The starting design was a 68-residue minibinder with two helices, and it could not be placed reliably on its target, a SPOR domain-containing protein from Sterolibacteriaceae. All structures were predicted, and every statement about binding was inferred from them rather than measured.

Target sequence, which may cover just one domain: MPAADAGGQWVVQLGAYKEAANVKLLLSKLKGVNVPAYVEKYDSPQGTRTRVRAGPFATQEAAEKARARIKIIGVDGPVAPK

Starting binder sequence: NNGGFPFDYSSEEFSSLVQDYKFSMENIEEAFKKGKISAREARRQFRALLRQFKREFRAYKKAKKAKQ

The two are predicted to dock like this:
Amino acid sequence: MPAADAGGQWVVQLGAYKEAANVKLLLSKLKGVNVPAYVEKYDSPQGTRTRVRAGPFATQEAAEKARARIKIIGVDGPVAPK
Amino acid sequence: NNGGFPFDYSSEEFSSLVQDYKFSMENIEEAFKKGKISAREARRQFRALLRQFKREFRAYKKAKKAKQ
């Protein structure tokens, strides 16, 4: 059962940020290269953090292509299943 | 490894720390360019940001060392 062809959900993990302004900046940069993205807030001992992920993508290949586009704006992170 | 200095620079945690610092610098620069803050205030914010980054980097190093 190949996960790459199963229509699973794949993302590019772009980090977890404390400052909302930095999340906004990253999302703006991702929009500039036509990469879909979403955020997930979570609590940490140092306060709320916002995780930014590109995707979701239907295939790992699509996520890797998106990762290459993200590198254009000077940002990188691993591809992982959602 | 290189004397325990320090680090698995490929880790998501380290990348987030560096990218967060970089974006915060960009936001201060933009605010100054847009006239939202004075040059004095921008310098104050850059200094505070550098202190914060140093604290976070030290904490990151301590946490990675504790997991060895």

Each round made substitutions in the working design, the best binder up to that point. Round 1 introduced K22L/F23Y in the first helix and E56S in the second, at positions with no assignable contacts. The variant was predicted to bind worse. Its placement was also uncertain, leaving no structural explanation, and it was discarded.

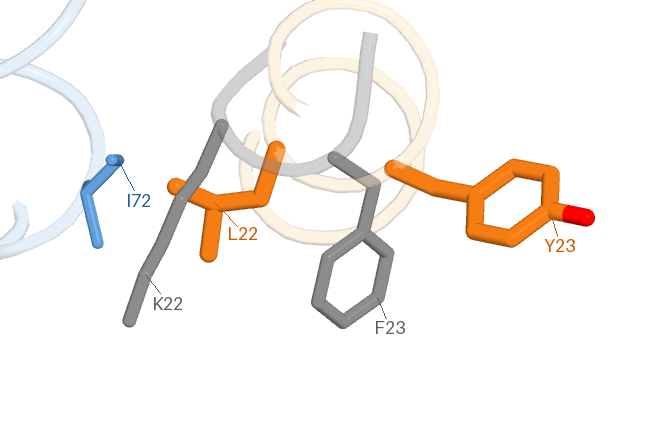
F23Y and K22L near target Ile72, with the old binder laid onto the new pose; close-ups show old side chains in gray, new ones in orange and target residues in blue. Only one of the repeated predictions is pictured each time, with dashes for its possible hydrogen bonds; the discussion ignores those that don't recur across predictions.

Round 2 tested Q52K in the second helix, where the glutamine had no established partner. Predicted binding was essentially unchanged. The added positive charge did not by itself settle the binder on the target and was not kept.

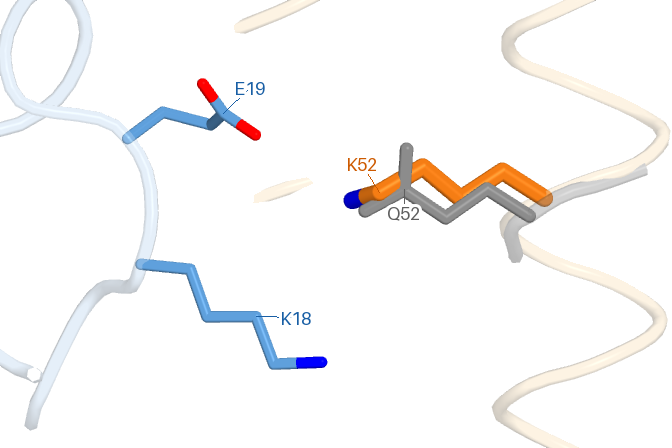
Q52K with target Lys18 and Glu19.

Round 3 made F23L alone, replacing a first-helix aromatic ring whose contacts were unknown. It underperformed in silico and was dropped. The complex remained poorly defined, so the cause could not be traced.

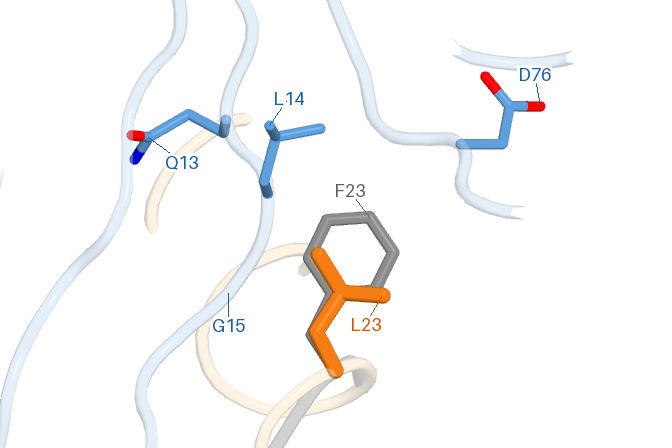
F23L with target Gln13, Leu14, Gly15 and Asp76, the old binder laid onto the new pose.

Round 4 combined E12R/Q19E, reversing one charge and adding another at first-helix positions without known partners. The pair was predicted to impair binding. No dependable binding mode emerged to explain this, and the starting sequence stayed in place.

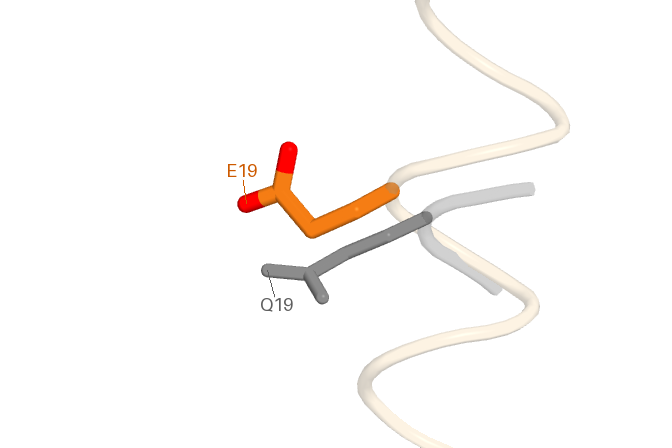
Q19E, with the old binder laid onto the new pose and no target residue close enough to draw.

Round 5 tested K67Q near the binder's C-terminus, where the lysine had no defined contacts. The substitution was predicted to be harmless but offered no gain. The glutamine made no lasting contact with the target and was not retained.

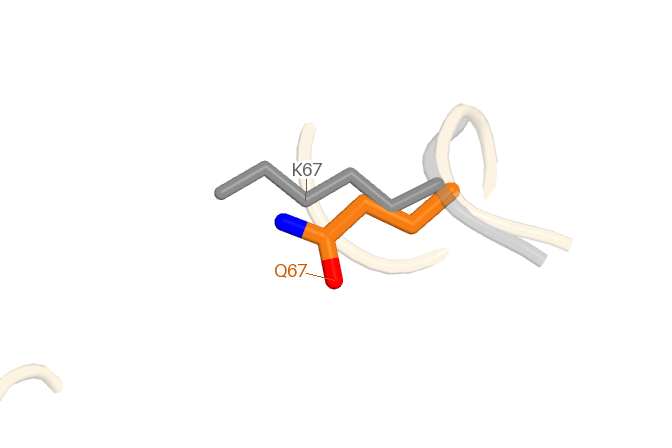
K67Q, with the old binder laid onto the new pose and no target residue nearby.

Round 6 applied Q19M/F23L/Q52K to the still unplaced starting design. The variant was predicted to bind better and became the working design. It had a defined interface: binder Met19 rested on target Tyr17 and Val75, and binder Leu23 lay against Asn22, Leu25, Leu26 and Lys29 of a target helix. Binder Lys52 only grazed target Glu19.

Alone, F23L had been unfavorable and Q52K neutral. The flexible, nonpolar methionine may have supplied an anchor that let the leucine, one helical turn away, join a continuous hydrophobic patch. Q19M was not tested separately, however, so the gain belonged to the combination.

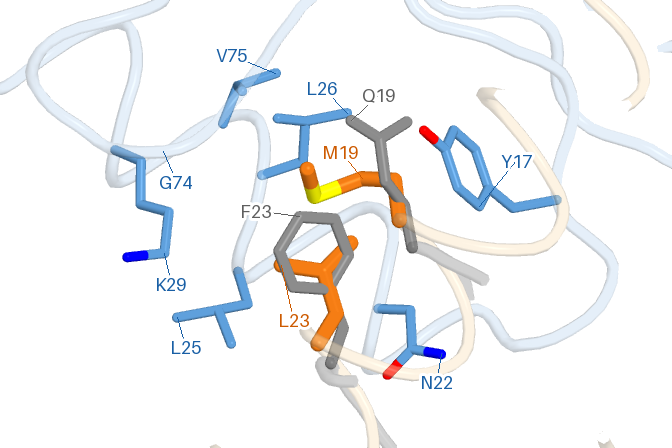
F23L and Q19M with target Tyr17, Asn22, Leu25, Leu26, Lys29 and Val75.

Round 7 made S16N/K22M in the first helix. Binder Ser16 had been hydrogen-bonded to the backbone of Ala16 in a target strand, while binder Lys22 had brushed target Gly74. The variant was predicted to bind much worse and was rejected. It no longer docked reliably. The longer asparagine may not have fitted where serine reached the backbone, although removal of the lysine could also have contributed.

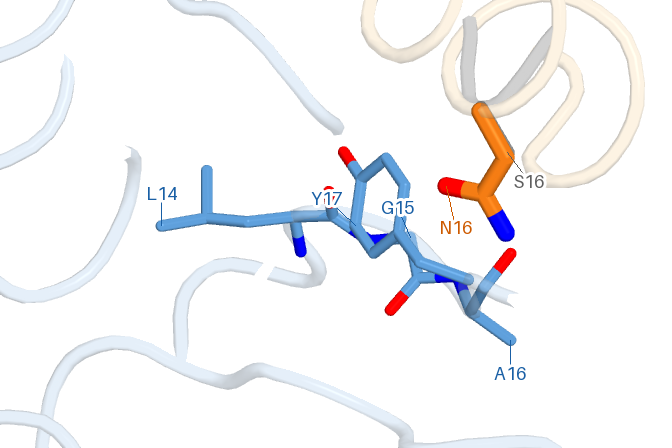
S16N with target Leu14, Gly15, Ala16 and Tyr17, the variant laid onto the earlier design's pose.

Round 8 tested D20G. Binder Asp20, in the first helix, had leaned on target Tyr17 and formed both side-chain and backbone hydrogen bonds to target Asn22. The substitution was predicted to improve binding and was carried forward. Glycine kept only the backbone bond, but binder Asn27 gained a hydrogen bond to the backbone of target Ala21, and binder Lys52 formed a salt bridge with target Glu19. Binder Glu26 lost its contact with target Leu25.

Glycine usually destabilizes a helix. Here, removing the side chain probably let the binder settle more favorably, and it may also have eased repulsion from target Glu19.

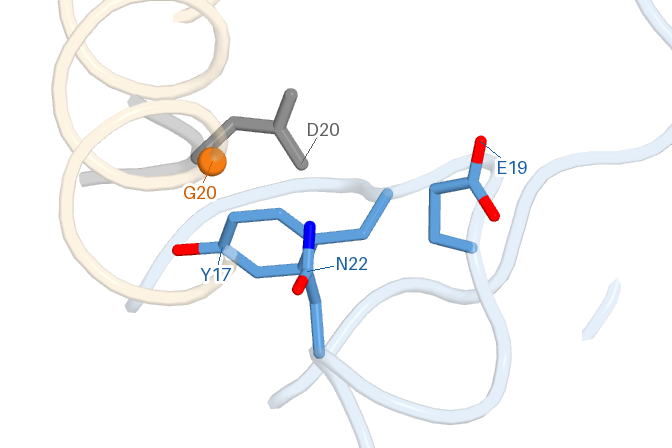
D20G with target Tyr17, Glu19 and Asn22.

Round 9 introduced S16L/E30Y, replacing the serine bonded to target Ala16 and a first-helix glutamate with no regular partner. The variant was far inferior by the score and was set aside. Its position on the target became uncertain. Leucine is bulkier than serine and has no hydroxyl to bond with, which made it the likelier cause, though the tyrosine was not tested separately.

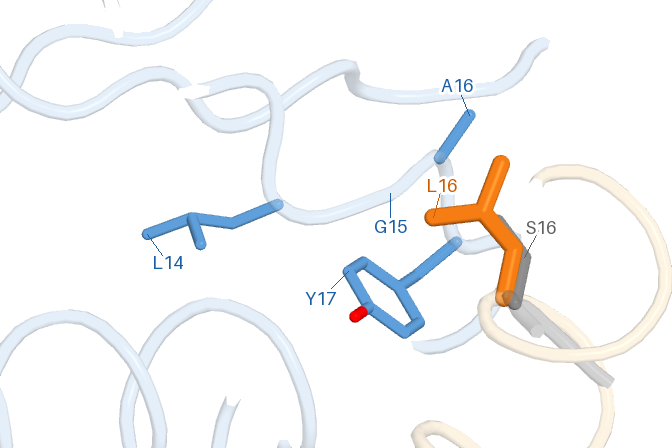
S16L with target Leu14, Gly15, Ala16 and Tyr17, the variant laid onto the earlier design's pose.

Round 10 paired S16R/N27S. Both original residues had bonded to the target backbone, the serine at Ala16 and the asparagine at Ala21, and the asparagine had also touched target Leu25. The pair was predicted to impair binding severely and was not kept. The defined interface disappeared again. Three larger replacements for binder Ser16 had now accompanied this result, suggesting a site with little spare room, although each came with a second substitution.

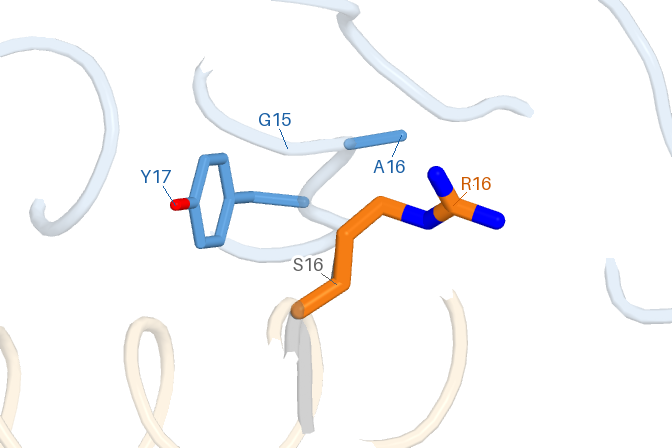
S16R with target Gly15, Ala16 and Tyr17, the variant laid onto the earlier design's pose.

Round 11 made S15R/K61L, one substitution in each helix, at positions that had not consistently touched the target. The variant outperformed the working design in silico by a wide margin and replaced it. Binder Arg15 now lay against Pro78 in a target loop, whereas binder Leu61 remained off the interface. The long arginine side chain plausibly extended the contact surface beyond the reach of serine. An indirect contribution from the leucine, perhaps through the stability of the second helix, could not be excluded.

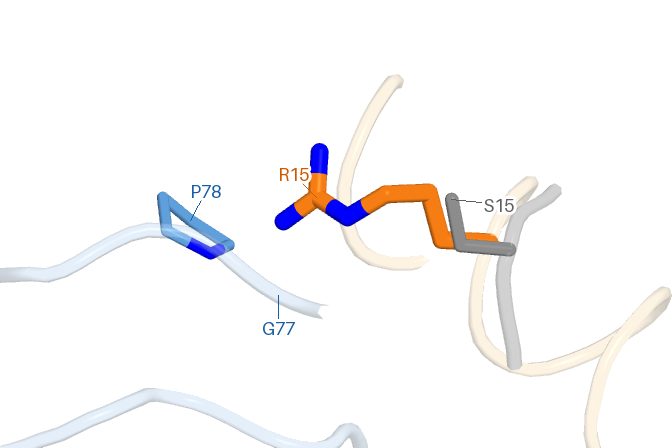
S15R with target Gly77 and Pro78.

Round 12 tested R15L/E26L/E56I. Binder Arg15 had contacted target Pro78, binder Glu26 had formed a salt bridge with target Lys29, and binder Glu56 had sat near the similarly charged target Glu19. The variant was predicted to bind worse and was discarded. Binder Leu15 touched target Leu14, Gly15 and Gly77, and binder Leu26 met target Leu25. The isoleucine found no steady partner, and binder Leu23 lost touch with target Lys29. The new nonpolar contacts and relief of a likely repulsion apparently did not make up for the lost salt bridge and proline contact.

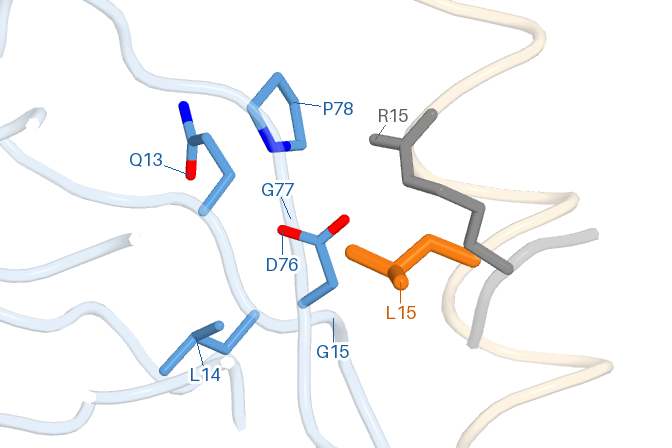
R15L with target Gln13, Leu14, Gly15, Asp76, Gly77 and Pro78.

Round 13 introduced L23F/E26F/K52I. Binder Leu23 had nestled among target Tyr17, Asn22, Leu25, Leu26 and Lys29, while the glutamate and lysine had paired with target Lys29 and Glu19, respectively. The set was predicted to be very harmful and was rejected. Binder Phe23 reached target Val75 but no longer Lys29, binder Phe26 rested on target Leu25, and the isoleucine made no persistent contact. Both salt bridges were gone, as was a hydrogen bond from binder Lys22 to the backbone of target Gly74. Hydrophobic bulk seemed a poor exchange for these polar interactions.

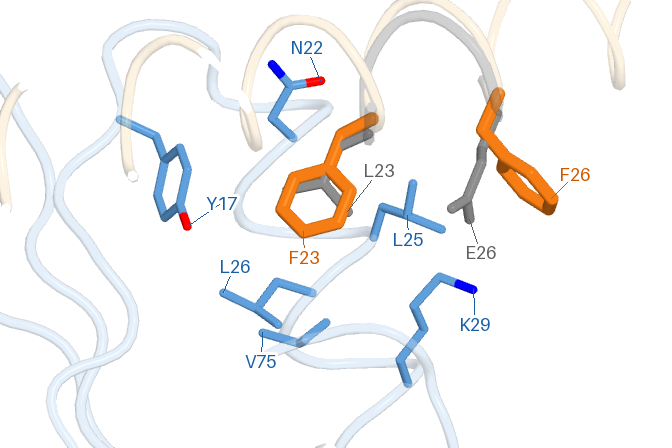
L23F and E26F with target Tyr17, Asn22, Leu25, Leu26, Lys29 and Val75.

Round 14 made L23Y/E26V/N27Y, changing three residues that faced the target helix: the central leucine, the glutamate paired with target Lys29 and the asparagine bonded to target Ala21. The variant underperformed greatly in silico and was dropped. It could not be positioned with confidence. Two large rings may have crowded the helix while the salt bridge was removed, but these effects could not be separated.

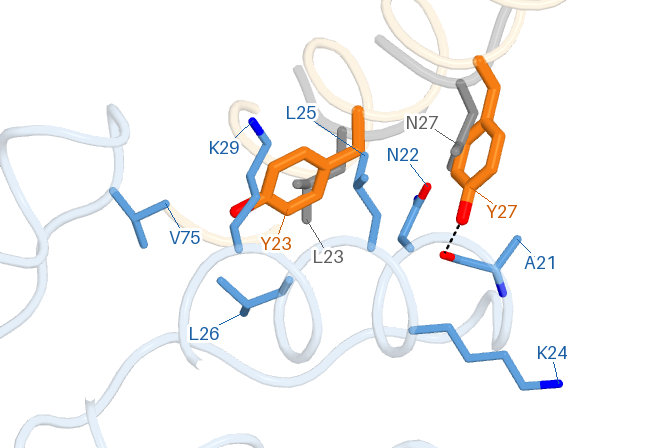
L23Y and N27Y with target Ala21, Asn22, Lys24, Leu25, Leu26, Lys29 and Val75.

Round 15 tested K22Q alone, at the lysine that had donated a hydrogen bond to the backbone of Gly74 in a target loop. It was predicted to impair binding sharply, so the lysine stayed. This single substitution was enough to leave the complex undefined. Glutamine can also donate hydrogen bonds but is shorter and uncharged, suggesting that reach or positive charge mattered. That reading also fitted the result with K22M in round 7.

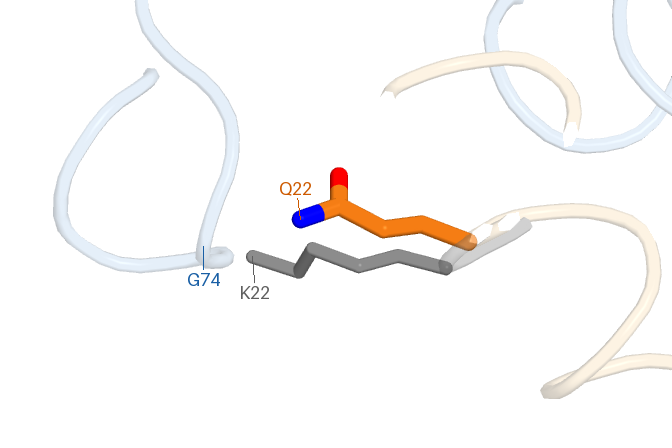
K22Q with target Gly74, the variant laid onto the earlier design's pose.

Round 16 combined K62R/K67Q toward the end of the second helix, where neither lysine had engaged the target. The variant was about level by the score and was not adopted. The new side chains also lacked stable contacts, consistent with this end of the helix lying outside the interface.

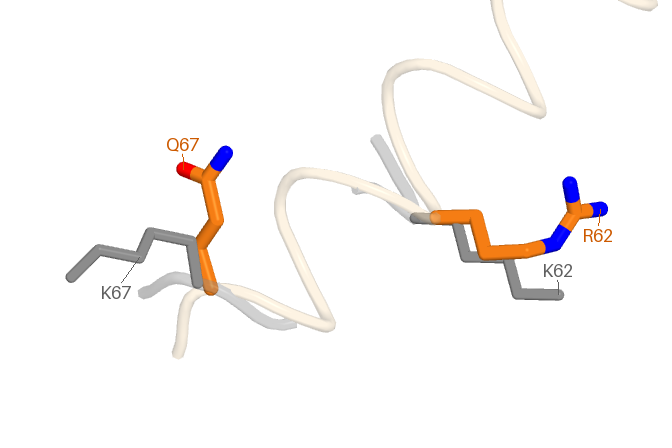
K62R and K67Q, with no target residue close enough to draw.

Round 17 examined K67Q by itself, again replacing a lysine with no target partner. Predicted binding hardly moved, and the working design stood. As in round 5, the glutamine stayed free of the target, so the charge there appeared dispensable.

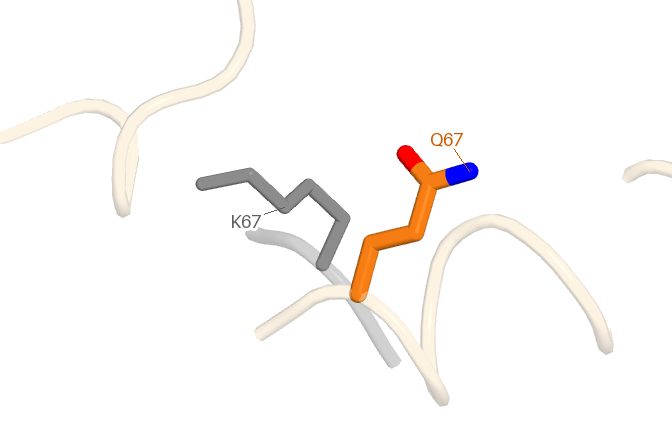
K67Q, with no target residue nearby.

Round 18 examined K62R, at the other unengaged lysine of that pair. It was predicted to be harmless, without benefit, and was left out. Arginine preserved the charge and picked up no regular contact, which probably explained the lack of effect.

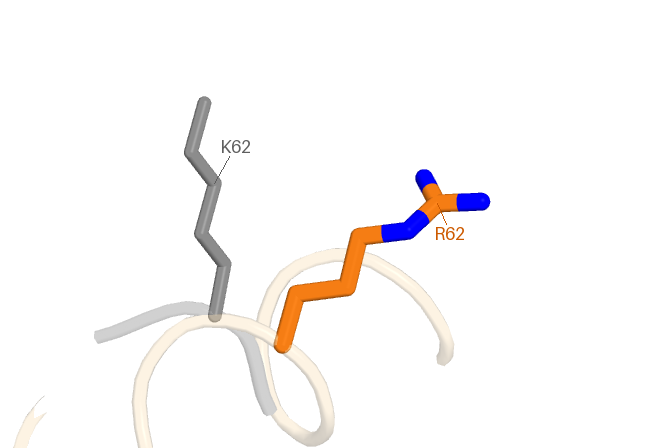
K62R, with no target residue nearby.

Round 19 introduced L23F/N27A/K52R. The leucine had occupied the patch between target Tyr17 and the target helix, the asparagine had engaged target Ala21 and Leu25, and the lysine had paired with target Glu19. The variant was predicted to bind far worse and was rejected. Binder Phe23 kept the leucine's partners and added target Val75, but the alanine lost hold of the target and the arginine only skimmed target Glu19. Binder Ser24 also lost its backbone hydrogen bond to target Asn22. As in round 13, a larger ring coincided with the loss of a neighboring hydrogen bond, so it may have displaced the helix, although the other substitutions removed interactions too.

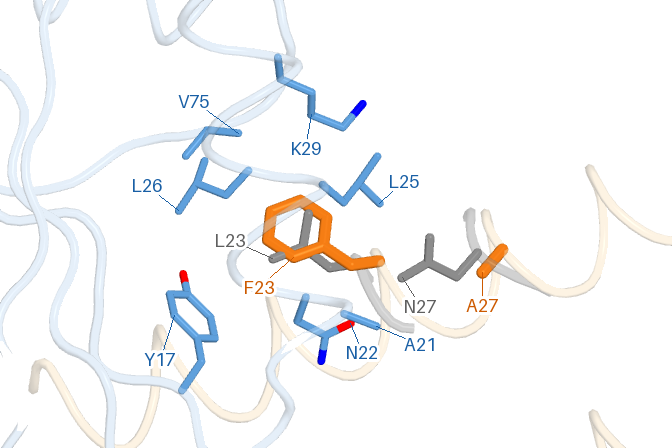
L23F and N27A with target Tyr17, Ala21, Asn22, Leu25, Leu26, Lys29 and Val75.

The best design overall was the one from round 11, carrying S15R/Q19M/D20G/F23L/Q52K/K61L. It was predicted to bind far better than the starting design, through a confidently modelled interface.

Final binder sequence: NNGGFPFDYSSEEFRSLVMGYKLSMENIEEAFKKGKISAREARRQFRALLRKFKREFRAYLKAKKAKQ

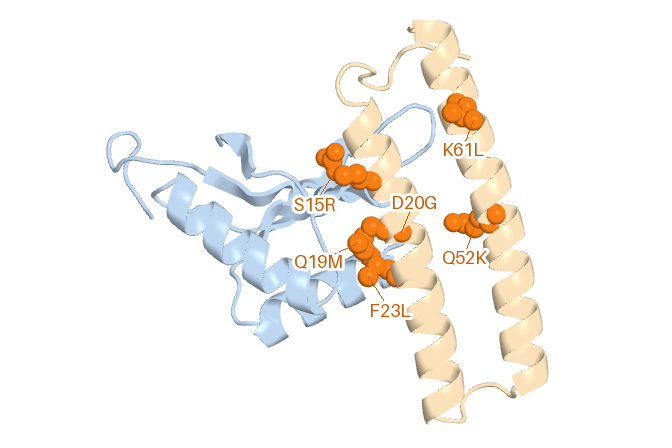
The final complex, with the target in pale blue, the binder in pale orange and side chains that differ from the start as orange spheres.

Taken together, the predictions favored a binder that presented one helix with a compact hydrophobic center and polar contacts around it. At that center, binder Met19 covered target Tyr17 and Val75, and binder Leu23 fitted between target Tyr17 and the target helix. Small residues suited the adjacent positions: binder Ser16 bonded to the backbone of target Ala16, while binder Gly20 and Ser24 bonded to target Asn22. Binder Lys22 and Asn27 secured the target backbone at Gly74 and Ala21, respectively. Glycine over aspartate at position 20 and lysine over glutamine at position 22 had the most direct support, since each was tested alone.

Around this center, the favored design matched charges, pairing binder Glu12, Glu26 and Lys52 with target Arg51, Lys29 and Glu19, respectively, and it used the long side chain of binder Arg15 to reach target Pro78. The substitutions tried at binder positions 62 and 67 made little difference. On the evidence of combined substitutions, the predictions argued against enlarging binder Ser16, placing an aromatic ring at position 23 of the established interface, giving up the hydrogen bond from binder Asn27, or trading salt bridges for more hydrophobic surface.